Student: The target is the N-acyltransferase YncA from Thalassobacter.

Target sequence: MTLINDVIAQPHITFRAAPKTDAEIEALIAGPAWVAERDGHVVGYAAYGPFRGSDGYRHTAEHSIAITDAAHGTGLGRALMSTLEEAAQRDNIRTLVAGISGSNPAGIAFHTAVGFVPAGTLPNVGYKAGAWHDLIFMTKALAPAQGA

Starting nanobody: QVQLQESGGGLVQAGGSLRLSCAASGRTDDIYVMGWFRKAPGKEREFVAAIKLGGGTTYYADSVKGRFAFSRDNAKNTVYLQMNSLKPEDTAVYYCVARDYGYYPLTKPEDYQYWGQGTQVTVSS

Backbone model:
Amino acid sequence: MTLINDVIAQPHITFRAAPKTDAEIEALIAGPAWVAERDGHVVGYAAYGPFRGSDGYRHTAEHSIAITDAAHGTGLGRALMSTLEEAAQRDNIRTLVAGISGSNPAGIAFHTAVGFVPAGTLPNVGYKAGAWHDLIFMTKALAPAQGA
Amino acid sequence: QVQLQESGGGLVQAGGSLRLSCAASGRTDDIYVMGWFRKAPGKEREFVAAIKLGGGTTYYADSVKGRFAFSRDNAKNTVYLQMNSLKPEDTAVYYCVARDYGYYPLTKPEDYQYWGQGTQVTVSS
Repeated sequence: MTLINDVIAQPHITFRAAPKTDAEIEALIAGPAWVAERDGHVVGYAAYGPFRGSDGYRHTAEHSIAITDAAHGTGLGRALMSTLEEAAQRDNIRTLVAGISGSNPAGIAFHTAVGFVPAGTLPNVGYKAGAWHDLIFMTKALAPAQGA
Repeated sequence: QVQLQESGGGLVQAGGSLRLSCAASGRTDDIYVMGWFRKAPGKEREFVAAIKLGGGTTYYADSVKGRFAFSRDNAKNTVYLQMNSLKPEDTAVYYCVARDYGYYPLTKPEDYQYWGQGTQVTVSS
């Protein structure tokens, strides 16, 4: 039994580079999230929730994904992303949005490699470790999962 | 575009059981979540239970967990709510709800596009 299957049953872990509002945390605690563990330690996570929380954006989700340095190069990121995308398709999500710090070129490269495209940059809106950073948006279109 | 029709409500003594049904018609291939809310006099609409149709996962409010069971016929556009060990505080109009996306939260009434007309459940003490 994989650790990812265990997380799907109880998906309430959030790992983020930037703070989220209490409402966003509440949504993610109650919603789809996946944790990967190796030897009893969390080495990665993925989750999605509402992009903007209104009727007009109900088919668009924002997601987060992170893996530890120790898990890089193992295919874990692609596996988490594939699991998340399949679940999003079953939820009738047609677009995924990633918000990636401009200080995180590895995150940008990862999302490009799994099929995301740049969709805009908000300059100097992030603040972390005493410095301001760009927020880079990337999107990926998902095929409908509904077979009828 | 989707019509929801509840049935199965009524009067029951405390400790008794009722089974609610909700049949969906119209553009039912647009439905990804079905569920139940209830409204008691003087209270806001309260989440009761929901099922995500794409995986069959069921969710319950803490106040009904262990007493109510949500189910569906996999081949039908009909869902059921089995209500056991009913209490007077379960008295309410029960509304079937549906929406065209599956991700959460599932507990907010404003997130549901389709609402039935409601069926009264009255639990006498």

Tutor: The structures here are modeled, so every effect on binding is a prediction rather than a measurement.

Student: Numbering sequentially along each chain, the first trial changes the binder's Y to I at position 32, in CDR1. What happens?

Tutor: It ranks about the same, so the starting design remains the current lead. Neither version is placed reliably on the target, which leaves no contacts to compare.

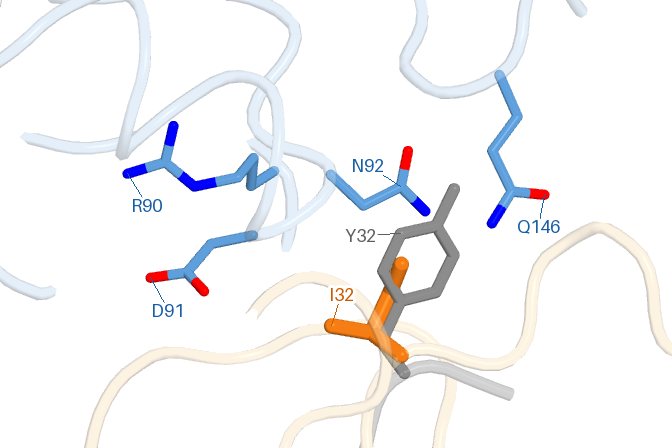
Y to I at binder position 32, with the old side chain gray, the new one orange, and target R90, D91 and N92 blue. Only one of the repeated predictions is pictured each time, with dashes for its possible hydrogen bonds; the text follows the consensus of the predictions, so the two can differ.

Student: What about Y to M at position 103, in CDR3?

Tutor: That ranks better and becomes the current lead. The binder now has a credible placement, with M103 resting against target G49, P50, A61 and I93. A flexible, nonpolar methionine plausibly fits this largely hydrophobic patch more easily than a rigid ring.

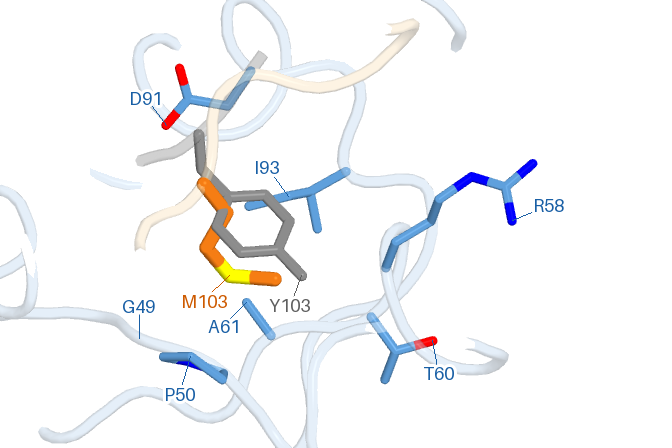
Y to M at binder position 103, with target G49, P50, A61 and I93.

Student: Next come Y to K at position 32, Y to G at position 101, Y to D at position 104 and T to R at position 107, together.

Tutor: The combination ranks far worse and is dropped. In the current lead, binder Y32 lies against target R90, D91 and N92, and binder Y101 against target R58. Binder Y104 covers target L28, A30 and G31, while binder T107 also meets L28. The variant has no dependable placement. Stripping away so much aromatic surface may be responsible, but no single substitution can be blamed.

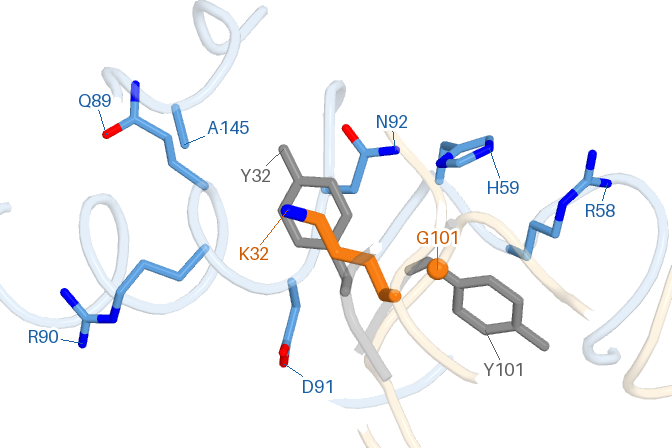
Y to K at binder position 32 and Y to G at position 101, with target R58, R90, D91 and N92.

Student: How does D to R at position 100 fare?

Tutor: It is far inferior by the score, so D100 stays. This binder aspartate forms a salt bridge with target R58, a hydrogen bond to H59 and a backbone hydrogen bond to N92. With arginine, the pose becomes uncertain, probably because a bulky positive group would face the positive R58.

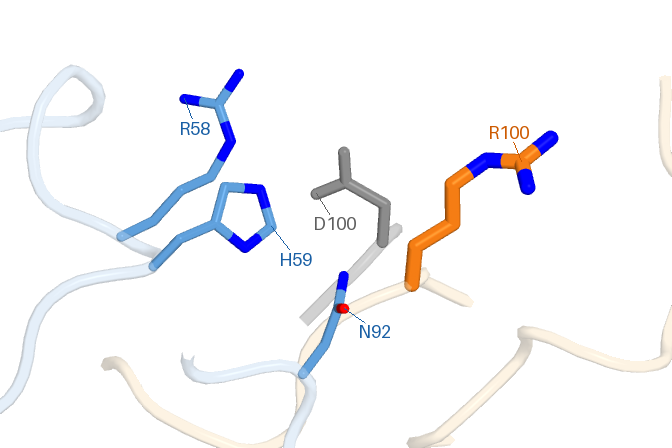
D to R at binder position 100, with target R58, H59 and N92.

Student: And L to I at position 106?

Tutor: The ranking is essentially unchanged, and the current lead keeps leucine. Binder L106 touches target L28, whereas isoleucine finds no consistent partner, and binder Y32 also loses its packing against target D91. Those contacts seem to matter little here.

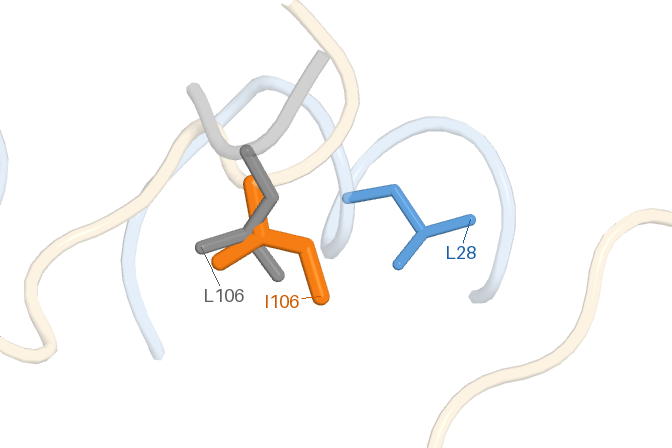
L to I at binder position 106, with target L28.

Student: What does Y to M at position 104 do?

Tutor: It ranks better and is carried forward. The tyrosine lies against target L28, A30 and G31, while methionine keeps only A30 and G31. Meanwhile, binder M103 gains contact with target R58. A slimmer side chain may let the loop settle more comfortably.

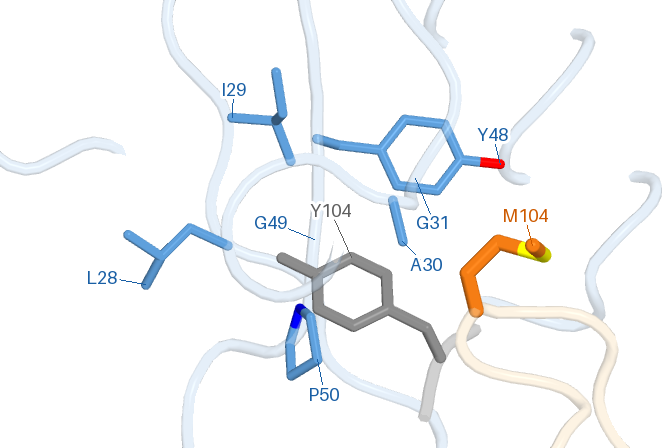
Y to M at binder position 104, with target L28, A30 and G31.

Student: The next trial combines D to S at position 29, Y to E at position 101, M to R at position 104 and P to A at position 105.

Tutor: Superior by the score, this set becomes the current lead. Binder position 104 trades packing against target A30 and G31 for a salt bridge with D55, although it also lies against the similarly charged target R58. Binder E101 keeps the tyrosine's contact with R58 and adds target H59. Binder positions 29 and 105 previously lack stable partners; now S29 grazes target A148 and A105 meets target L28. A better match to the charged target loop is a reasonable inference, but the substitutions share the credit.

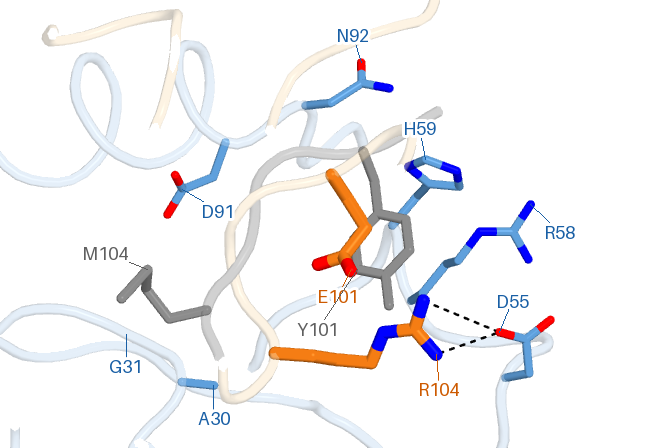
M to R at binder position 104 and Y to E at position 101, with target D55, R58 and H59.

Student: What about G to R at position 55, Y to F at position 59, R to I at position 104 and A to V at position 105?

Tutor: Together they rank far worse, and none is kept. Beforehand, binder G55 just brushes target R90, binder Y59 has no regular partner, binder R104 pairs with target D55, and binder A105 touches target L28. Afterward, no convincing pose emerges. Isoleucine cannot form the salt bridge, which may contribute, though its effect is not isolated.

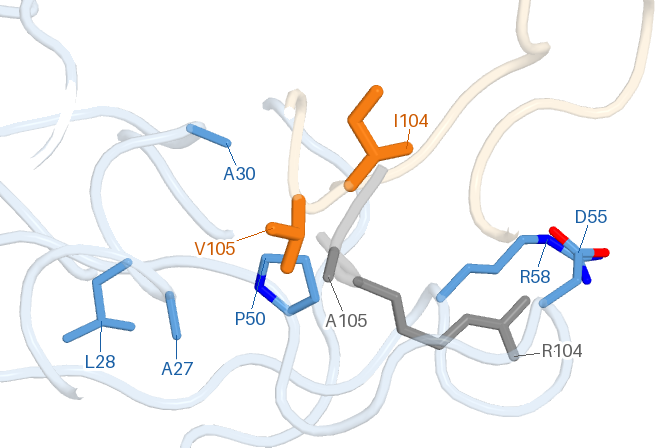
R to I at binder position 104 and A to V at position 105, with target L28, D55 and R58.

Student: How about D to N at position 100?

Tutor: By the score it is far inferior, and the current lead stands. Binder D100 pairs with target R58, rests against H59 and makes a backbone hydrogen bond to N92, while the asparagine variant cannot be placed with confidence. Asparagine is similar in shape but neutral, so this result and the earlier arginine both suggest that the negative charge matters.

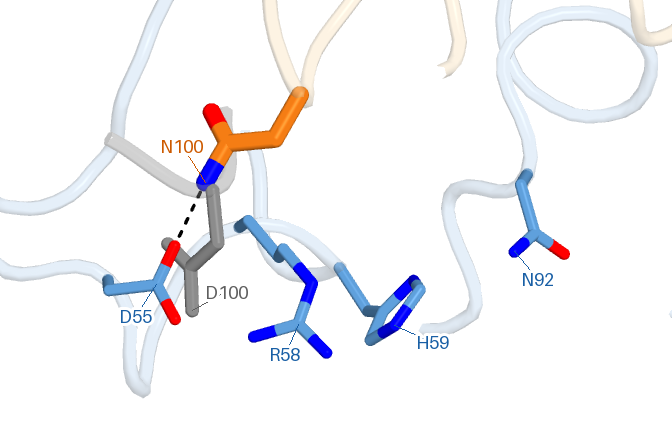
D to N at binder position 100, with target R58, H59 and N92.

Student: What happens with M to Y at position 103 in this background?

Tutor: It ranks worse, so methionine stays. Both residues contact target Y48, G49, P50, A61 and I93. Tyrosine adds packing against target R58 and D91, hydrogen bonds to the backbone of R58 and T60, and backbone-to-backbone bonds with A30 and G31. Elsewhere, binder Y32, F47 and K52 gain contacts with target D91, L28 and A30, respectively, while binder E101 loses target H59. The richer contacts do not explain the result, though burying polar groups can cost more than their hydrogen bonds repay.

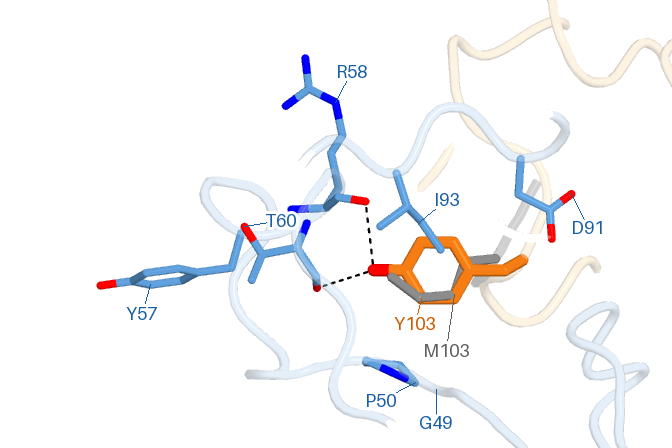
M to Y at binder position 103, with target G49, P50, R58, T60 and I93.

Student: And R to K at position 104?

Tutor: Lysine ranks far worse and is not adopted. Binder R104 bridges to target D55 and lies against R58, but with lysine the binder has no trustworthy placement. Positive charge alone appears insufficient, and arginine's flat, multiply hydrogen-bonding tip may suit this spot. Still, earlier designs find a pose with tyrosine or methionine here, so the preference may depend on the surrounding loop.

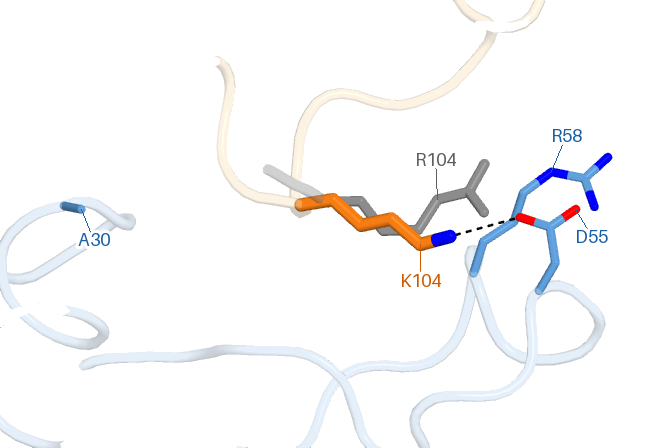
R to K at binder position 104, with target A30, D55 and R58.

Student: What comes of D to Y at position 111, further along CDR3?

Tutor: This one ranks better and becomes the current lead. Neither residue touches the target consistently, so direct contacts do not account for the gain. An effect on the loop's shape is possible.

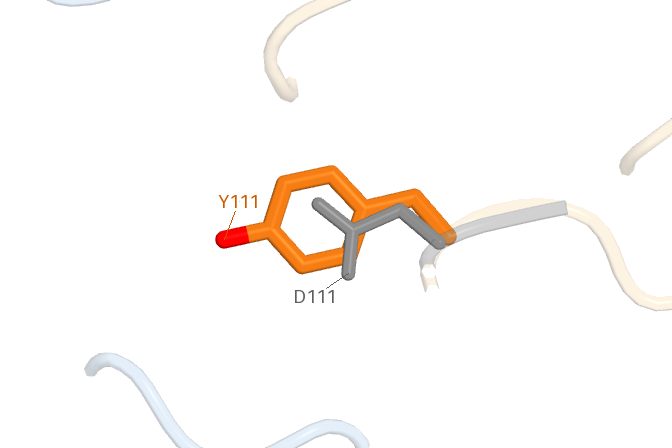
D to Y at binder position 111, with no target residue near enough to draw.

Student: With Y111 in place, how does M to Y at position 103 do?

Tutor: It proves far inferior by the score, and M103 is retained. Tyrosine keeps methionine's contacts with target Y48, G49, P50 and I93 but loses A61. It adds packing against target R58 and D91, plus hydrogen bonds with the backbone of G31, R58 and T60. Binder K52 also loses its salt bridge to target D91. Fitting the ring in may disturb neighboring interactions, which would agree with methionine's advantage in every background tried.

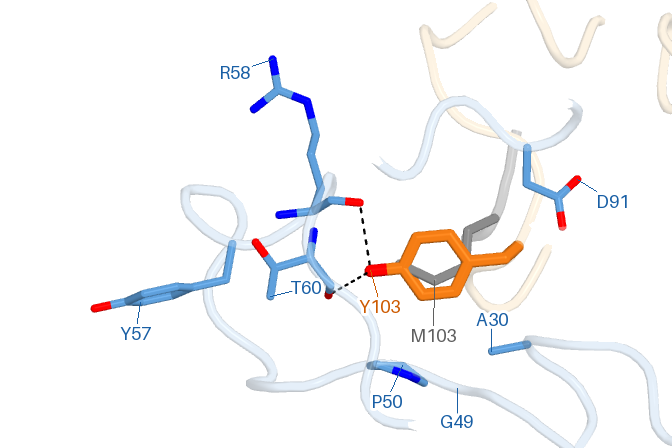
M to Y at binder position 103, with target G49, P50, R58, T60 and D91.

Student: What about Y to D at position 32?

Tutor: The variant ranks far worse, leaving the current lead unchanged. Binder Y32 lies against target R90 and N92 and hydrogen bonds to N92; with aspartate, the pose is unresolved. A short acid probably cannot replace the ring's packing, and it may be repelled by target D91. The earlier isoleucine trial says little, because that background has no reliable pose to lose.

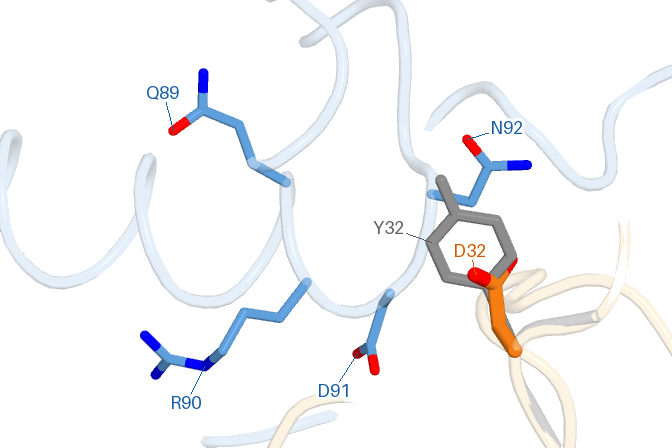
Y to D at binder position 32, laid onto the earlier design's pose, with target R90, D91 and N92.

Student: And G to R at position 102?

Tutor: That is far inferior by the score, so glycine stays. The backbone of binder G102 hydrogen bonds to the backbone of target D91, whereas the arginine variant has no clear placement. Such a close approach may leave no room for a large side chain, or may need a backbone shape that glycine adopts more easily.

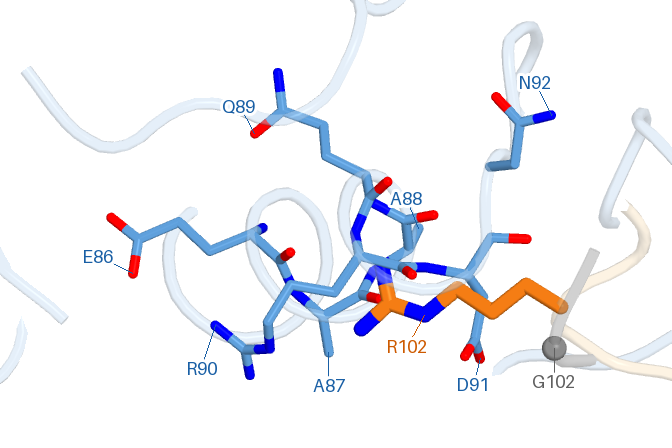
G to R at binder position 102, laid onto the earlier design's pose, with target R90, D91 and N92.

Student: Which design is best overall?

Tutor: The one from the position 111 trial, which ranks far better than the start and has a moderately confident predicted interface. It carries S29, E101, M103, R104, A105 and Y111.

Final sequence: QVQLQESGGGLVQAGGSLRLSCAASGRTSDIYVMGWFRKAPGKEREFVAAIKLGGGTTYYADSVKGRFAFSRDNAKNTVYLQMNSLKPEDTAVYYCVARDEGMRALTKPEYYQYWGQGTQVTVSS

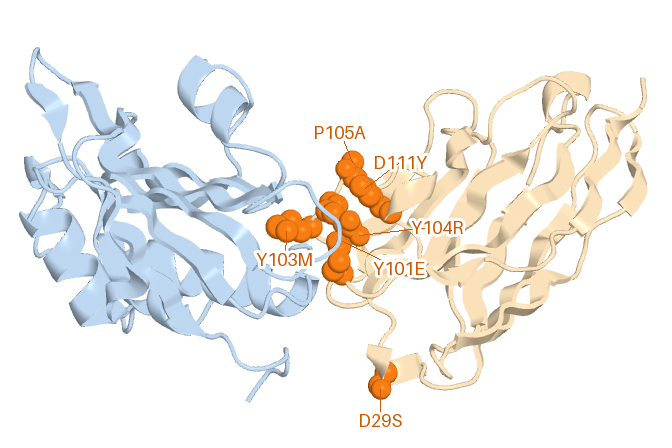
The whole final complex, with the target pale blue, the binder pale orange and side chains that differ from the start as orange spheres.

Student: So what does this target want from a binder?

Tutor: The predictions favor an interface carried by binder positions 100 to 104. They prefer a negative aspartate at 100 facing target R58, glycine at 102 against the backbone of target D91, flexible nonpolar methionine at 103 on the patch around target P50 and I93, and arginine at 104 reaching target D55. Binder E101 rests against target R58 and H59, although its contribution is never isolated.

Around that core, binder Y32 supplies a ring and a hydrogen bond at target N92, and binder K52 pairs with target D91. Tyrosine at 111 is favored for reasons the contacts do not reveal.

The predictions argue against neutralizing or reversing the charge at 100, or placing arginine at 102, tyrosine at 103, lysine at 104 or aspartate at 32. Neither a conservative substitution nor extra contacts guarantee better predicted binding.